Side-chain requirements of a nanobody directed at a bacterial PglD-domain protein

The starting design is a 113-residue nanobody that sits against a bacterial PglD N-terminal domain-containing protein, using all three CDR loops and part of its framework. All structures and binding effects described here are computed, and none has been measured.

Target sequence: MNKINIVICGISDAAEIFYLATIESGLIVAGVVDDSMAGKKWLNFPVNEVASLKDNTKYDFIIIGDIDNCYELAKQLSDLSISDDMYQVCTGLTD

Starting design: QVQLQESGGGLVQPGGSLRLSCAASGTSSISLLMGWYRQAPGKERELVASILGPILTNYAESVEGRFTISRDNVKNTLYLQMNSLKPEDTAMYYCRDVVEDSWGQGTQVTVSS

Predicted complex (target, then binder):
Amino acid sequence: MNKINIVICGISDAAEIFYLATIESGLIVAGVVDDSMAGKKWLNFPVNEVASLKDNTKYDFIIIGDIDNCYELAKQLSDLSISDDMYQVCTGLTD
Amino acid sequence: QVQLQESGGGLVQPGGSLRLSCAASGTSSISLLMGWYRQAPGKERELVASILGPILTNYAESVEGRFTISRDNVKNTLYLQMNSLKPEDTAMYYCRDVVEDSWGQGTQVTVSS
Repeated sequence: MNKINIVICGISDAAEIFYLATIESGLIVAGVVDDSMAGKKWLNFPVNEVASLKDNTKYDFIIIGDIDNCYELAKQLSDLSISDDMYQVCTGLTD
Repeated sequence: QVQLQESGGGLVQPGGSLRLSCAASGTSSISLLMGWYRQAPGKERELVASILGPILTNYAESVEGRFTISRDNVKNTLYLQMNSLKPEDTAMYYCRDVVEDSWGQGTQVTVSS
């Protein structure tokens, strides 16, 4: 049984859509990161800083949940030396 | 609006193989998260397989090792290779863009001797 762990990076209205899609696809949301919400909770998940992904590698893929800021978030992930095959920039859900 | 069209279903004997295709239109690319679902008469629709990005796949236990989900982002097409088919695989199979919550109309797979 292959358990795939997802981190949602960036909180917005689109992030909730990605959260639900992840759950309905049989995947696990292992964490949520967002610098503006760090230290708070979102959908009952503790929210950590984006930089925490450098030290915690217990995830398989990062979904960028804030589509309007996806290039800025992708740059943050790249600056943390996270491989570009660990996330997809600007997934097409823009409304 | 994303539109999905399944094809490749049919009648096959136990132990046989089928390859389902799901062509997407109305978009420049299929979404990050795509899935195949199935529904047999009198049963609830169930997840068969999902694919996140280019390589991360998830399977129902009943099909693991027999079915393979894949995607072709150039053709905007999702595939399900179904091998070692069993009568219990008989169902209507649906393609779903899980992010957009869009469904195809389905393609029937019937496994019977």

Numbering is sequential along each chain and follows no antibody scheme. The binder's Leu32 and Leu33 in CDR1 and Leu52 and Leu56 in CDR2 cover a largely nonpolar target surface that includes Ile4, Ala21, Leu27, Phe61 and Ile63. Binder Ser50 and Asn58 hydrogen-bond to the backbone of target Ser25, and framework Tyr37 to that of target Glu24. In CDR3, Arg96 forms a salt bridge with Glu24, while Val98 and Val99 add nonpolar contacts. Each candidate is made from, and compared with, the best design so far, called the template.

When Leu32Ile and Glu100Ser are modeled together, the complex is destabilized. Isoleucine trades target Ile63 for Phe18, and CDR3 position 100 gives up its marginal contact with target Gly92 and Leu93. The hydrogen bonds from binder Tyr37 and Ser50 also disappear, which may explain the loss, although neither mutation can be singled out.

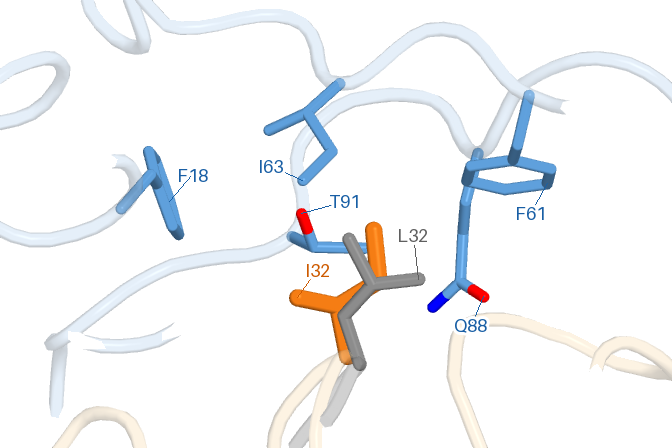
Leu32Ile with target Phe18, Phe61 and Ile63, showing the old side chain in gray, the new one in orange and target residues in blue. Dashes in these pictures mark polar contacts in a single prediction; the text counts only contacts that most of the models share.

As a result of Leu52Thr, predicted affinity is reduced. Leucine reaches target Ile6, Leu27 and Phe61, whereas the smaller, more polar threonine retains only Phe61. Binder Asn58 gains contact with target Met1 and Ile4 but loses its bond to Ser25. A hydroxyl is probably ill suited to these nonpolar surroundings.

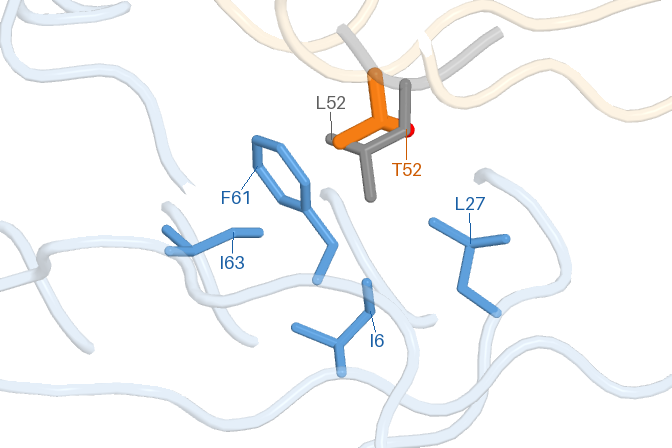
Leu52Thr beside target Ile6, Leu27, Phe61 and Ile63.

Ser50Ala with Leu52Val has essentially no effect on predicted binding, and the template is retained. Alanine still touches target Ser25 but gives up the hydrogen bond, and valine keeps Leu27 and Phe61 while losing Ile6. Since valine resembles threonine in shape, nonpolar character may matter more than length at position 52, though the second mutation clouds the comparison.

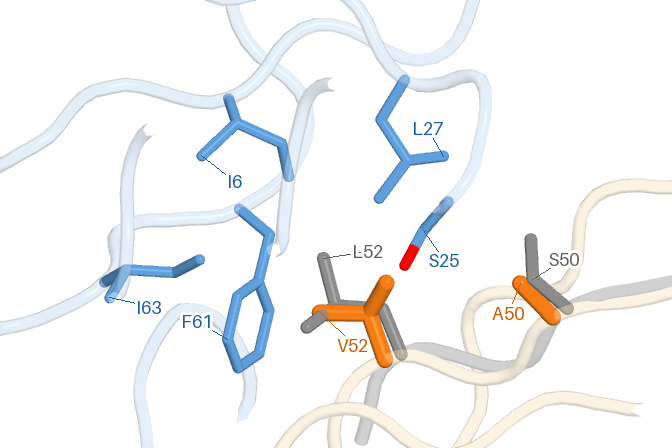
Ser50Ala and Leu52Val with target Ile6, Ser25, Leu27 and Phe61.

The Leu33Asp variant's predicted affinity sinks far below the template's. Leucine lies against target Ala21, Ser25 and Leu27, whereas the variant cannot be placed reliably on the target. The likely cost is burying a charged carboxylate where a hydrocarbon side chain fits.

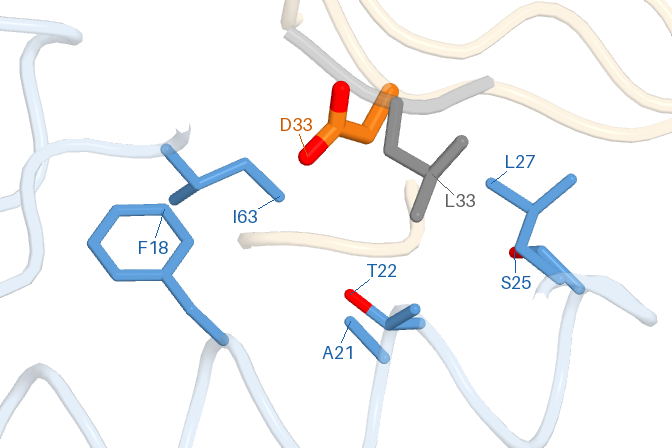
Leu33Asp, overlaid on the template's pose, with target Ala21, Ser25 and Leu27.

When Asn58Gly is put into the binder, computed affinity falls sharply. Glycine has no side chain to bond with target Ser25 or rest against Leu27, and no dependable binding mode emerges. Added backbone flexibility in CDR2 may compound the loss.

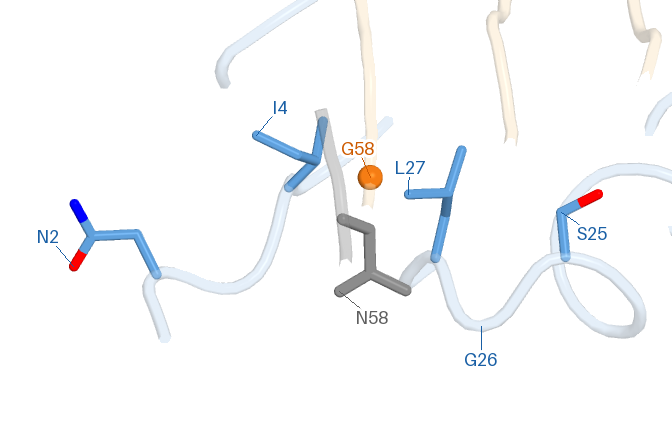
Asn58Gly near target Ser25, Gly26 and Leu27.

As a result of Thr57Asp and Asn58Thr, predicted affinity decreases greatly. Binder Thr57 only grazes target Asn2 and Ile4, while Asn58 supplies a bond to Ser25. The shorter threonine may fail to reproduce that bond, but the variant's placement is uncertain and the new charge at position 57 could also be responsible.

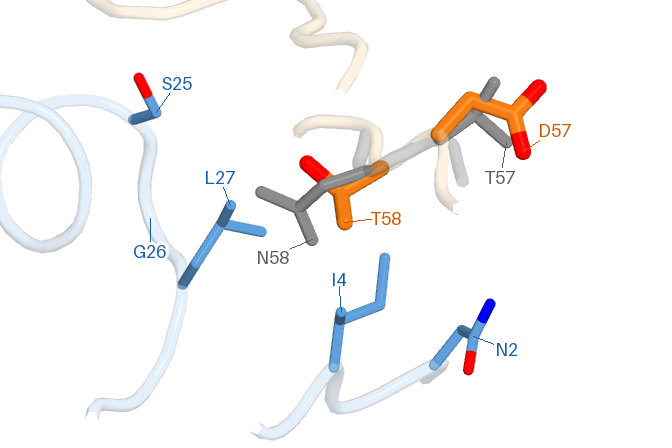
Thr57Asp and Asn58Thr, superimposed on the template's pose, with target Asn2, Ile4 and Ser25.

When Arg96Tyr is modeled, the complex is strongly destabilized. Neutral tyrosine cannot replace the salt bridge to target Glu24, and no convincing arrangement is found. The charge pair therefore appears to help anchor CDR3.

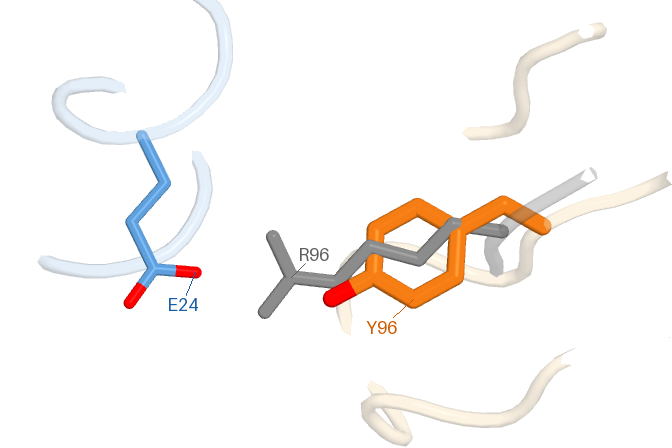
Arg96Tyr with target Glu24.

With Leu52Gln, much of the predicted affinity is lost. The mutation puts a polar amide where leucine meets target Ile6, Leu27 and Phe61. Its contacts cannot be established, but the result agrees with the threonine candidate in suggesting that this site disfavors polarity.

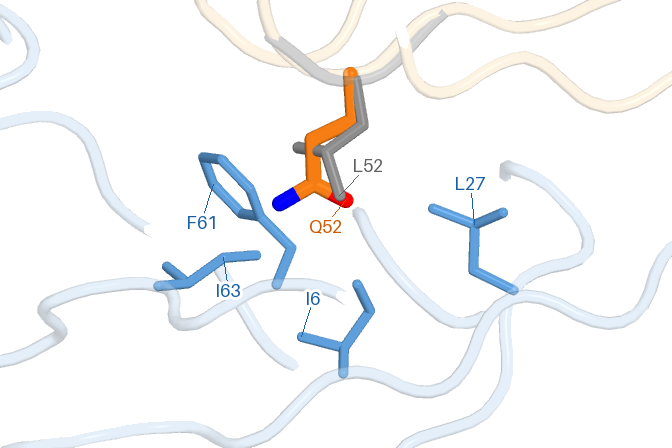
Leu52Gln, laid onto the template's pose, among target Ile6, Leu27 and Phe61.

The pairing of Leu32Tyr and Leu33Met is predicted to be highly unfavorable. In the template, Leu32 touches target Phe61, Ile63, Gln88 and Thr91, and Leu33 covers Ala21, Ser25 and Leu27. The variant has no well-defined position, and either tyrosine's hydroxyl-bearing ring or methionine's longer, flexible chain could be at fault.

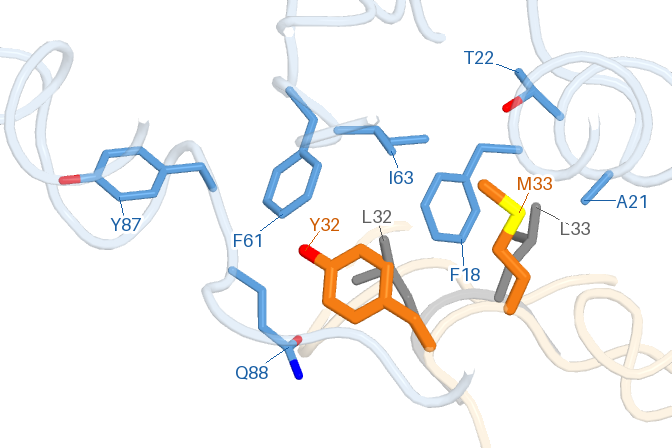
Leu32Tyr and Leu33Met with target Phe18, Ala21, Phe61, Ile63 and Gln88.

The expected affinity of the Leu33Tyr and Glu100Lys variant drops far below the template's. Tyrosine may be too bulky for leucine's place beside target Ala21 and Leu27. Binder Glu100 is peripheral, but without a trustworthy structure or separate variants, an effect of its charge reversal cannot be excluded.

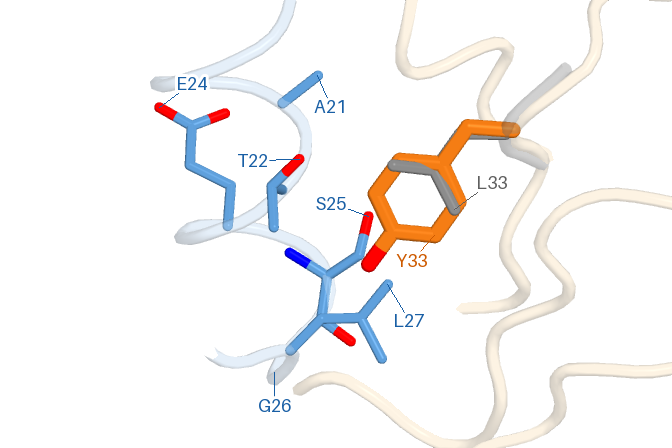
Leu33Tyr, overlaid on the template's pose, near target Ala21, Ser25 and Leu27.

When Leu33Phe and Ser50Tyr are introduced, predicted affinity falls steeply. Both original residues touch target Ser25, so two aromatic rings plausibly crowd the same stretch of helix. The resulting geometry is too uncertain to show whether one ring or both are to blame.

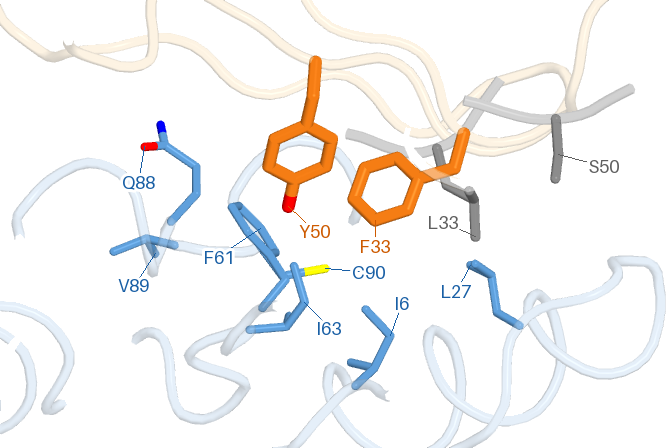
Leu33Phe and Ser50Tyr with target Leu27, Phe61, Ile63 and Gln88.

As a result of Leu56Asn, computed affinity decreases. Asparagine keeps leucine's contacts with target Ile4 and Phe61 but loses Asp60. Elsewhere, binder Pro54 reaches Phe61, and Ser50 no longer nestles against target Ser25. An amide is probably a poorer partner than leucine for the two hydrophobic neighbors that remain.

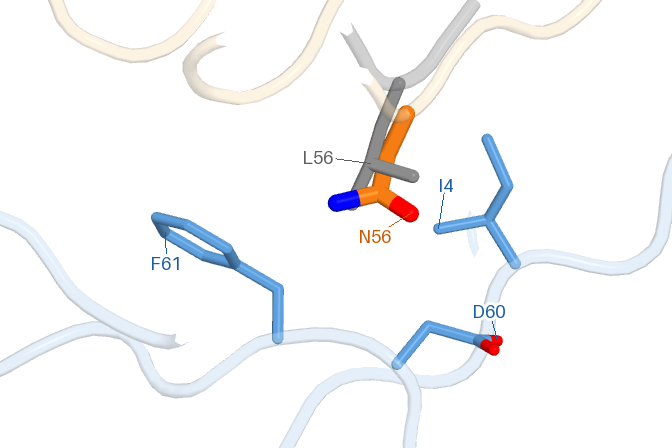
Leu56Asn beside target Ile4, Asp60 and Phe61.

When Leu52Phe and Val99Ile are modeled, the complex is severely destabilized. Both mutations enlarge nonpolar residues already in contact, Leu52 with target Ile6, Leu27 and Phe61, and Val99 with target Phe18 and Leu93. No reliable fit emerges, which suggests that at least one site cannot accept the extra bulk.

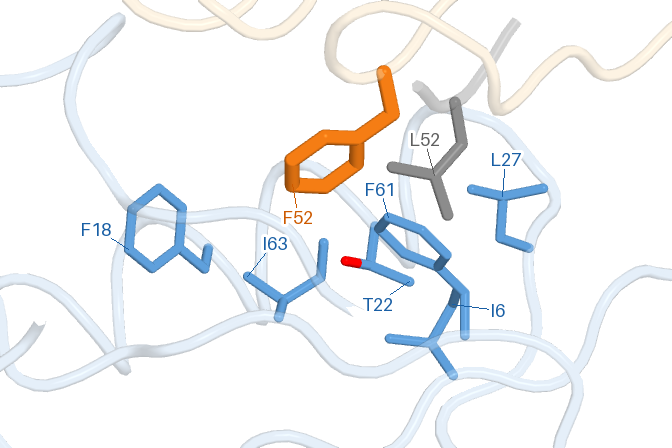
Leu52Phe among target Ile6, Phe18, Leu27 and Phe61.

As a result of Ser50Gln, predicted affinity is gained, and this candidate becomes the template. Glutamine keeps serine's hydrogen bond to the backbone of target Ser25, though not its close packing there. Binder Leu32 gains target Phe18, binder Pro54 gains Phe61, and framework Leu47 moves from Ser25 to Met1. Meanwhile, binder Tyr37 loses its bond to Glu24 and Leu52 parts from Ile6. The longer side chain may preserve the bond while letting the nanobody settle differently, but these mixed changes do not clearly explain the gain.

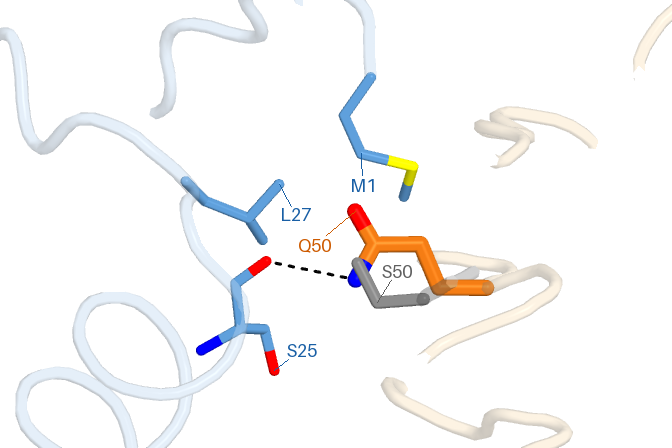
Ser50Gln with target Met1, Ser25 and Leu27.

On this template, Leu33Thr is predicted to be strongly unfavorable. Leucine here touches target Ala21 and Leu27, and its replacement leaves the binding mode unresolved. Threonine is probably too short and polar for the site, so charge or excess bulk is not needed to disrupt it.

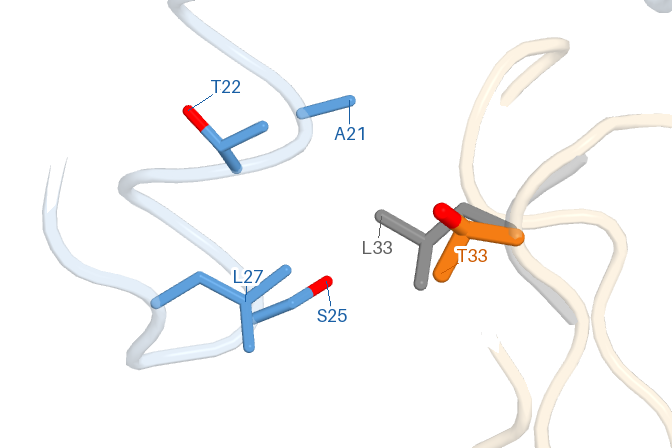
Leu33Thr, superimposed on the template's pose, with target Ala21, Thr22, Ser25 and Leu27.

The predicted affinity of the Leu32Trp and Val98Phe variant rises above the template's, and both mutations are kept. Tryptophan retains leucine's contacts with target Phe18 and Ile63 and adds Gln88. Phenylalanine exchanges valine's contact with target Ala21 for Glu24 and Ser25. Binder Leu33 and Leu52 regain target Ser25 and Leu27, respectively, and Pro54 shifts from Phe61 to Asp85. The broad rings plausibly cover more of the target, although their separate contributions are unknown.

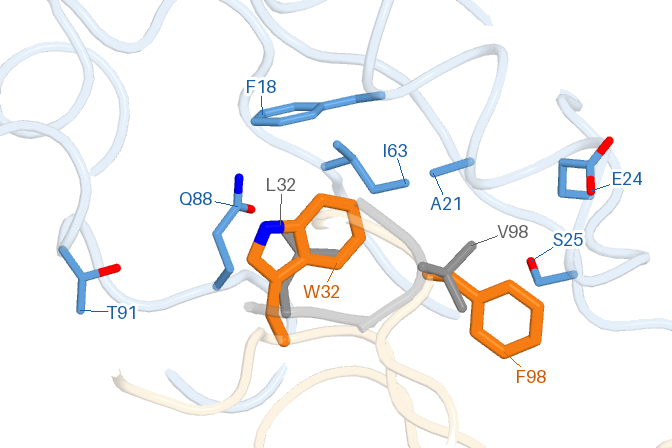
Leu32Trp and Val98Phe with target Phe18, Ala21, Glu24, Ser25, Ile63 and Gln88.

The best design overall thus carries Leu32Trp, Ser50Gln and Val98Phe. It is predicted to bind far better than the starting design, with moderate confidence in its modeled interface.

Final design: QVQLQESGGGLVQPGGSLRLSCAASGTSSISWLMGWYRQAPGKERELVAQILGPILTNYAESVEGRFTISRDNVKNTLYLQMNSLKPEDTAMYYCRDFVEDSWGQGTQVTVSS

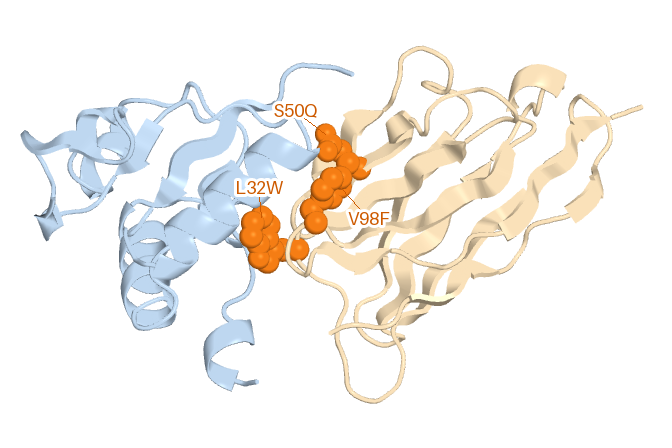
The whole final complex, with the target in pale blue, the binder in pale orange and the side chains of Leu32Trp, Ser50Gln and Val98Phe as orange spheres.

Against this target, the predictions favor a binder with an aliphatic center: Leu33 against target Ala21, Ser25 and Leu27, Leu52 against Leu27 and Phe61, and Leu56 against Ile4, Asp60 and Phe61. Every candidate replacing Leu33 fares much worse, whereas position 52 tolerates valine, at least alongside Ala50. Aromatic bulk is favored as the pair Trp32 and Phe98, the first reaching target Phe18, Ile63 and Gln88, and the second lying on the helix at Glu24 and Ser25.

The favored polar residues on the binder are Arg96, paired with target Glu24, Gln50, bonded to the Ser25 backbone, and Asn58, which in the final model bonds to the backbone of target Asn2 instead of Ser25. The predictions argue against removing the charge at position 96 or the side chain at 58, and against polar residues at 33, 52 or 56. They also discourage aromatic rings at 33 and 52, though that evidence comes only from paired mutations.